Designing a minibinder against OLC1v1035308C1

The target is OLC1v1035308C1, from Oldenlandia corymbosa var. corymbosa.

Target sequence: MLLKLSLVAIFFSLMAANRLQNASGDQALIDRVCARMPDPTACQMCIKEDPEHENEDEPGLGRASMVCCIGRILTINRDIYNMANSSRDGSIRDICTKCTVHFDDSLKNLRDALVFWGYDLFQNATDSVGIAHSYFLQCANIIVGLPSPNPYIEALDTLEILLVNSEAMLSLL

Starting binder: MKYYAYNLHGALVLVRDGIIILLVPFDEDALAEEIFRAIAKEKGLDVDDDLDDKVIQIEIDEETFNEAYNKLRKRGFR

Every structure and outcome here is a computed prediction, not a laboratory measurement.

Problem 1. The first round tries D52K/Q57K/R78I. Binder Asp52 and Gln57 graze target Lys108 and Arg78, respectively. The binder's own Arg78, in a loop, forms a salt bridge with target Glu56 and a backbone hydrogen bond to target Arg63. Where does the variant land relative to the running best, for now the starting design?

Solution. Below it in the prediction, so the starting design stays. No reliable bound pose emerges. The new lysines may be repelled by the positive target residues nearby, but no single swap can be blamed.

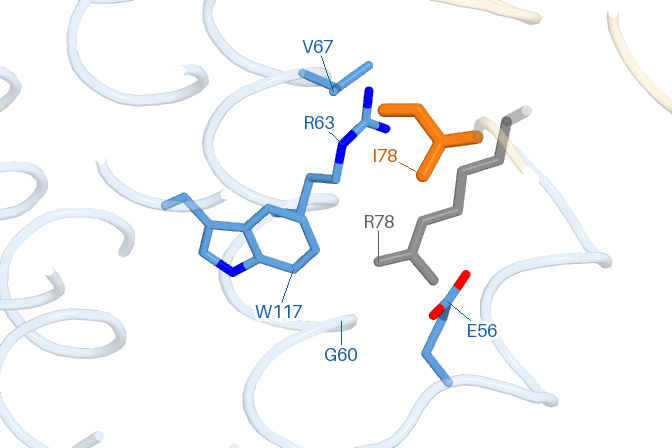
R78I, with the variant overlaid on the earlier pose near target Glu56, Arg63 and Trp117, shows the old side chain in gray, the new in orange and target residues in blue. These views use one predicted model apiece and draw its polar contacts as dashes; the text counts only contacts that most of the models share.

Problem 2. Binder Leu8, on the first strand, rests against target Ile70 and Leu107, while binder Phe26 and Asp27 only brush target Arg111. Would L8V/F26M/D27R leave binding unaffected?

Solution. Yes, predicted binding is essentially unaffected, and the swaps are not kept. Val8 touches target Leu74 and Leu107, while neither binder Met26 nor Arg27 makes lasting contact. Binder Gly10 loses its backbone hydrogen bond to target Arg111, and binder Arg78 its salt bridge. Valine probably passes because it keeps a hydrophobic group on a hydrophobic patch.

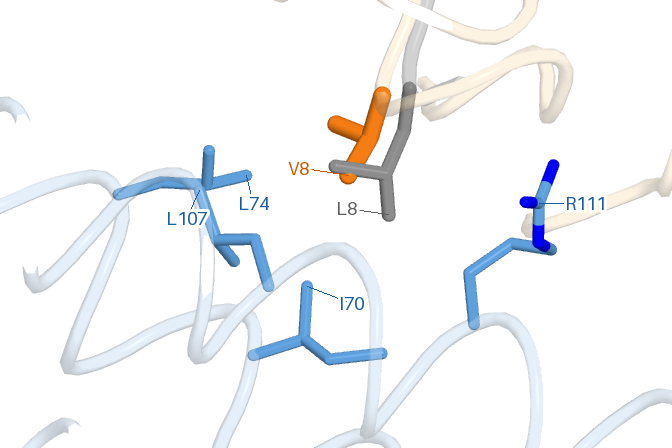
L8V is shown with target Ile70, Leu74, Leu107 and Arg111.

Problem 3. Binder Ile19, on the third strand, lightly touches target Glu49. Is I19V expected to increase affinity?

Solution. No change is expected, and Ile19 stays. Val19 settles against target Glu49, while binder Arg78 gains contact with target Trp117 and loses its backbone hydrogen bond to target Arg63. Little seems to depend on the missing methyl group.

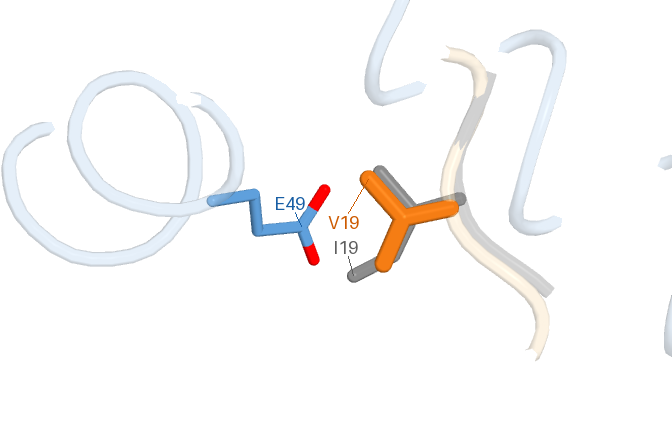
I19V is shown with target Glu49.

Problem 4. Binder His9, in a loop, hydrogen-bonds to target Asp104, lies against target Leu107, Lys108 and Arg111, and makes a backbone hydrogen bond to Arg111. Does H9Y cost anything in binding?

Solution. No, it gains predicted binding and becomes the running best. Tyr9 keeps the packing and the bond to target Arg111, and hydrogen-bonds to the backbone of target Asp104. Binder Leu8 adds a backbone hydrogen bond to that arginine, and binder Ala11 and Pro25 now press against it. The larger ring probably covers the leucine and the hydrocarbon stems of lysine and arginine better, helping seat the loop.

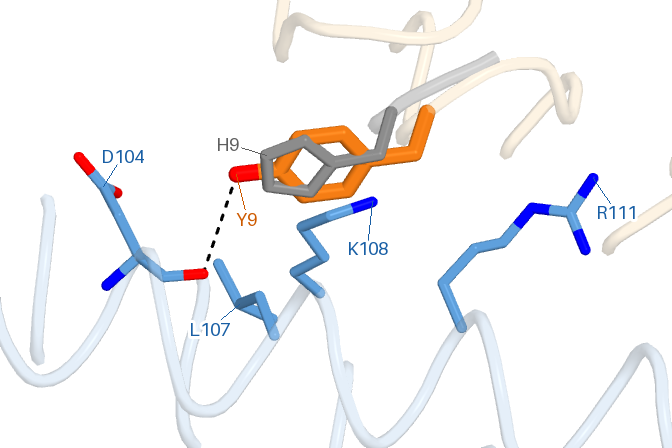
H9Y is shown with target Asp104, Leu107, Lys108 and Arg111.

Problem 5. Binder Leu8 now contacts target Ile70, Leu107 and Arg111, with a backbone hydrogen bond to the arginine. Would ordering L8D give a better binder?

Solution. No, a far worse one is predicted, and Leu8 stays. The model cannot place the variant with confidence. Burying a carboxylate against isoleucine and leucine strips away its water, a cost the nearby arginine apparently cannot repay.

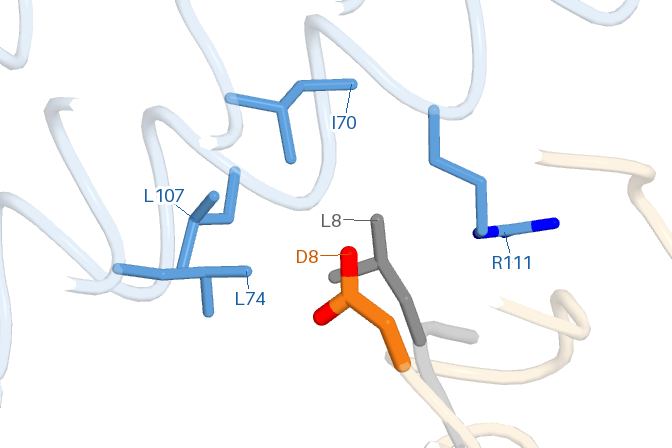
L8D is shown with target Ile70, Leu74, Leu107 and Arg111.

Problem 6. Binder Leu23, on the third strand, leans on target Leu114 and makes a backbone hydrogen bond to target Arg63. Where does L23D land relative to the running best?

Solution. Far below it in the prediction, so it is discarded. Asp23 trades those contacts for a salt bridge with target Arg111. Binder Leu8 and Tyr9 lose their backbone hydrogen bonds to that arginine, and Leu8 leaves target Ile70. The new charge likely diverts the arginine from the binder's backbone while giving up hydrophobic packing.

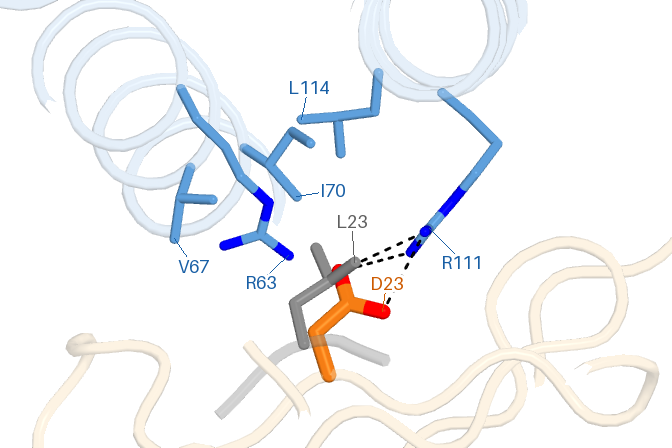
L23D is shown with target Arg63, Val67, Ile70, Arg111 and Leu114.

Problem 7. Binder Ile20, also on the third strand, sits against target Val67, Ile70 and Gly71. Is it true that I20V would leave binding unaffected?

Solution. No, predicted binding rises greatly, and this becomes the running best. Val20 touches only target Val67, while binder Tyr4 gains a hydrogen bond to target Arg78. Isoleucine may be slightly too bulky to let the sheet settle on the target helix, though the contacts alone do not explain so large a gain.

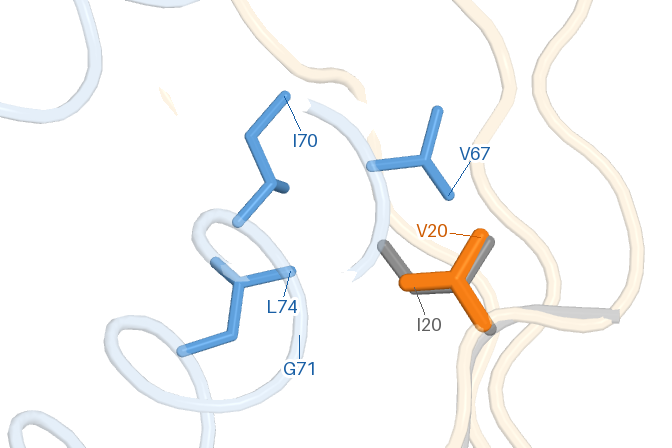
I20V is shown with target Val67, Ile70, Gly71 and Leu74.

Problem 8. Binder Lys74, in the second helix, has no lasting contact with the target. Is K74E expected to increase affinity?

Solution. No change is expected, and Lys74 stays. Glu74 is equally detached, which probably explains why reversing the charge matters so little.

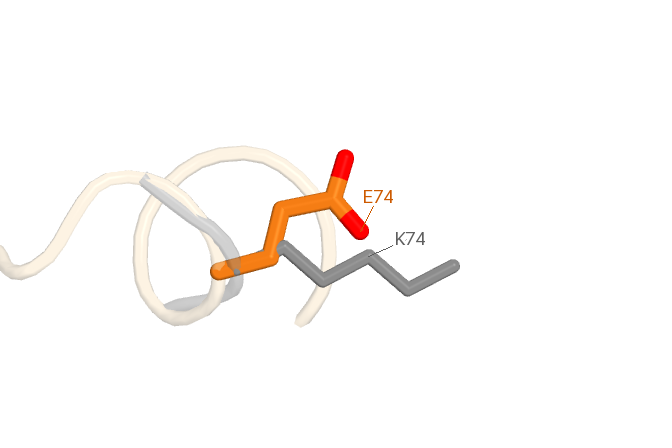
K74E is shown with no target residue near enough to draw.

Problem 9. Binder Ala11, on the second strand, touches target Arg111. Does A11G cost anything in binding?

Solution. Yes, predicted binding falls, so Ala11 stays. Gly11 no longer holds contact with the target, and binder Pro25 also parts from target Arg111. The methyl group likely helps cradle the arginine, and flexible glycine may also loosen the strand.

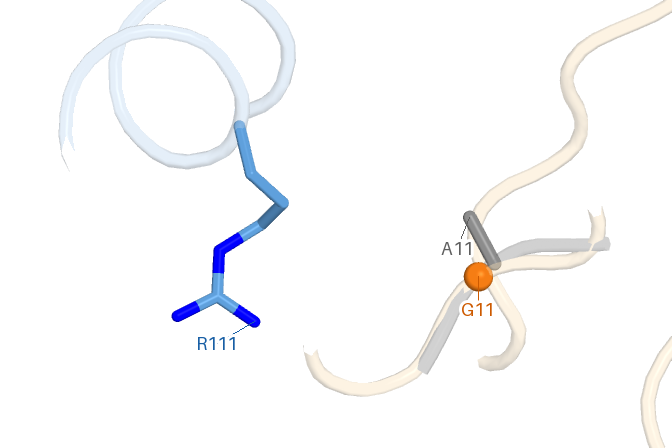
A11G is shown with target Arg111.

Problem 10. Binder Tyr9 lies against target Leu107, Lys108 and Arg111 and hydrogen-bonds to the backbone of target Asp104. Binder Ile21 skims target Asp50, and binder Asp29 has no stable contact. Would ordering Y9F/I21Y/D29E give a better binder?

Solution. Yes, a better one is predicted, and all three swaps join the running best. Phe9 keeps the packing and the backbone bond to target Arg111 but loses the bond to Asp104. Tyr21 grazes target Glu49 and Asp50, Glu29 stays clear, and binder Tyr4 loses its hydrogen bond to target Arg78. The hydroxyl at position 9 appears dispensable, but the contacts neither explain the gain nor assign it to one swap.

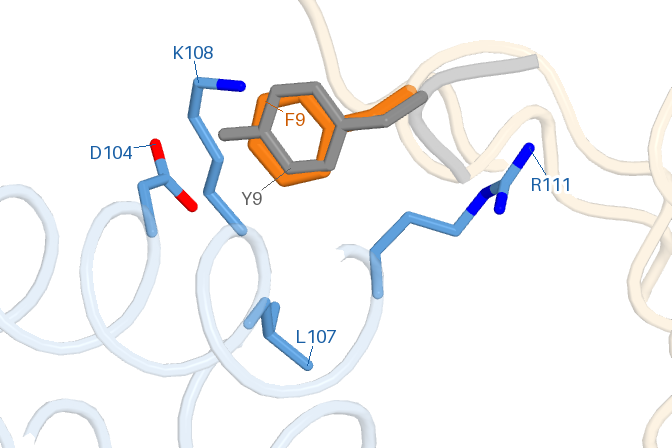
Y9F is shown with target Asp104, Leu107, Lys108 and Arg111.

Problem 11. Binder Arg78 pairs with target Glu56 and makes a backbone hydrogen bond to target Arg63, whose positive charge lies close to its own. Where does R78N land relative to the running best?

Solution. On par in the prediction, so the arginine stays. Asn78 only brushes those target residues. Relief from charge repulsion may offset the lost salt bridge, or this chain end may simply contribute little.

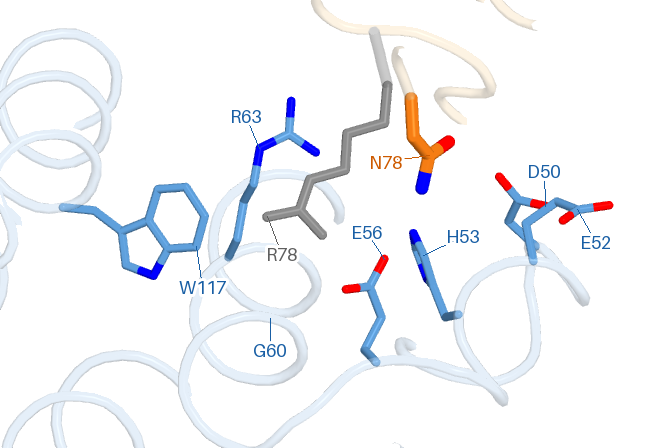
R78N is shown with target residues including Glu56, Arg63 and Trp117.

Problem 12. Binder Leu23 still touches target Leu114 and bonds through the backbone to target Arg63. Would L23I leave binding unaffected?

Solution. Yes, essentially, according to the model, and Leu23 stays. Ile23 contacts target Val67 and Leu114, although the bond to Arg63 goes, as does binder Phe9's backbone bond to target Arg111. Unlike aspartate, isoleucine preserves the hydrophobic packing, which is probably what counts here.

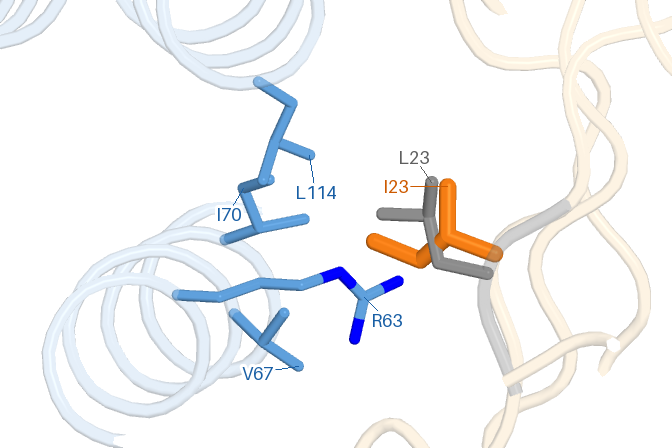
L23I is shown with target Arg63, Val67, Ile70 and Leu114.

Problem 13. Binder Phe9 covers target Leu107, Lys108 and Arg111, and both it and binder Gly10 make backbone hydrogen bonds to Arg111. Binder Gln57, on the fourth strand, rests on target Arg78. Is F9W/G10Q/Q57E expected to increase affinity?

Solution. No change is expected, and none of the swaps is kept. Trp9 and Gln10 preserve the earlier contacts, and Glu57 adds a salt bridge with target Arg78. The loop seems to accept larger side chains. An exposed salt bridge often earns little in water, though opposing effects could be hidden in this combination.

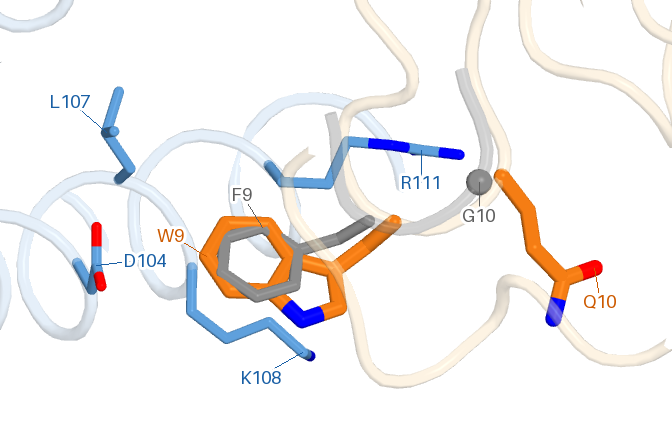
F9W/G10Q is shown with target Asp104, Leu107, Lys108 and Arg111.

Problem 14. Binder Tyr6, on the first strand, lies on target Leu74 and hydrogen-bonds to target Arg78. Does Y6W cost anything in binding?

Solution. Yes, a loss is predicted, and Tyr6 stays. Trp6 still meets the leucine but forms no bond to the arginine. Tyrosine probably fits better because it offers both a ring for packing and a hydroxyl that can accept a hydrogen bond.

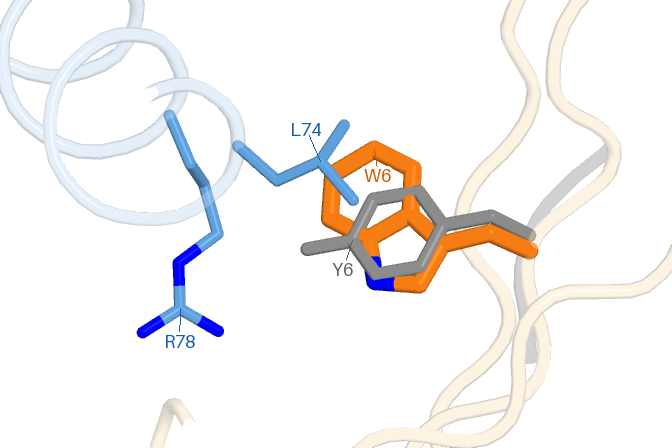
Y6W is shown with target Leu74 and Arg78.

Problem 15. Binder Tyr4, on the same strand, rests against target Arg78. Would ordering Y4R give a better binder?

Solution. No, a worse one is predicted, so Tyr4 stays. Arg4 still touches target Arg78 but brings a like charge beside it, and binder Tyr6 loses its hydrogen bond there. Binder Phe9 trades packing on target Arg111 for Asp104, and binder Leu8 loses its backbone bond to Arg111. Repulsion plausibly nudges the whole strand.

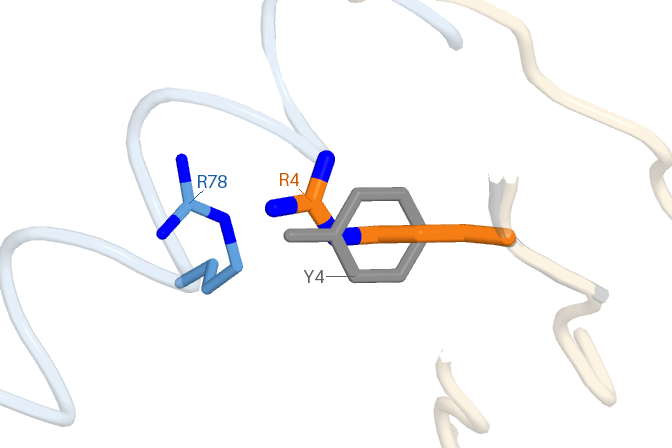
Y4R is shown with target Arg78.

Problem 16. Binder Leu8 nestles among target Ile70, Leu107 and Arg111, with a backbone hydrogen bond to the arginine. Where does L8M land relative to the running best?

Solution. On par in the prediction, and Leu8 stays. Met8 keeps the packing without the backbone bond. Binder Phe9 gains contact with target Asp104, and binder Tyr6 loses its bond to target Arg78. With valine and methionine tolerated and aspartate not, hydrophobicity appears to matter more here than exact shape.

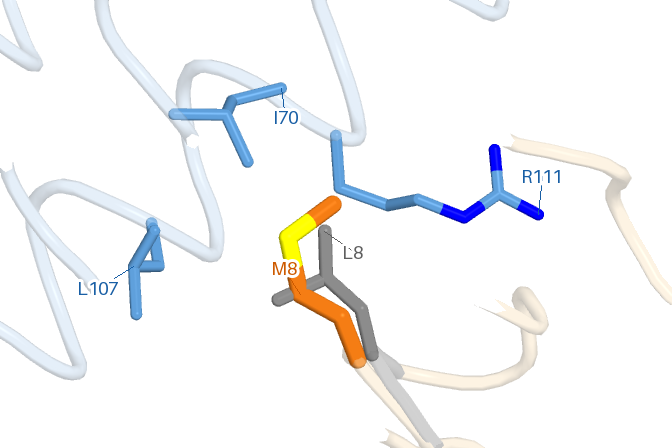
L8M is shown with target Ile70, Leu107 and Arg111.

The best design overall comes from round 10 and carries H9F/I20V/I21Y/D29E relative to the start. It is predicted to bind far better than the starting design, with a confidently modelled interface.

Final binder: MKYYAYNLFGALVLVRDGIVYLLVPFDEEALAEEIFRAIAKEKGLDVDDDLDDKVIQIEIDEETFNEAYNKLRKRGFR

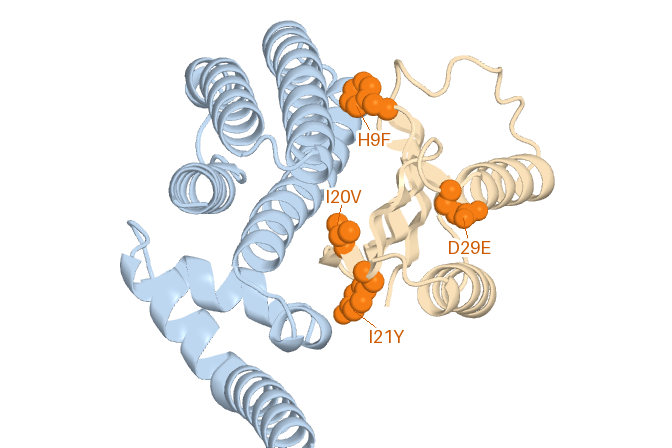
The final complex shows the target in pale blue, the binder in pale orange and the side chains that differ from the start as orange spheres.

For this target, the predictions favor hydrophobic side chains at binder positions 8 and 23, facing target Ile70, Leu107 and Leu114, and valine rather than isoleucine at binder position 20, against target Val67. They favor a large aromatic ring at binder position 9, over target Leu107, Lys108 and Arg111. That arginine is held by backbone hydrogen bonds from binder positions 8 to 10 and by packing from binder Ala11 and Pro25. Tyrosines at binder positions 4 and 6 suit the patch around target Leu74 and Arg78.

The predictions disfavor aspartate at binder positions 8 and 23, glycine at 11, tryptophan at 6 and arginine at 4. Binder positions 19, 74 and 78 tolerate the single swaps tried. A new salt bridge is no guarantee of better predicted binding, least of all when it replaces hydrophobic packing.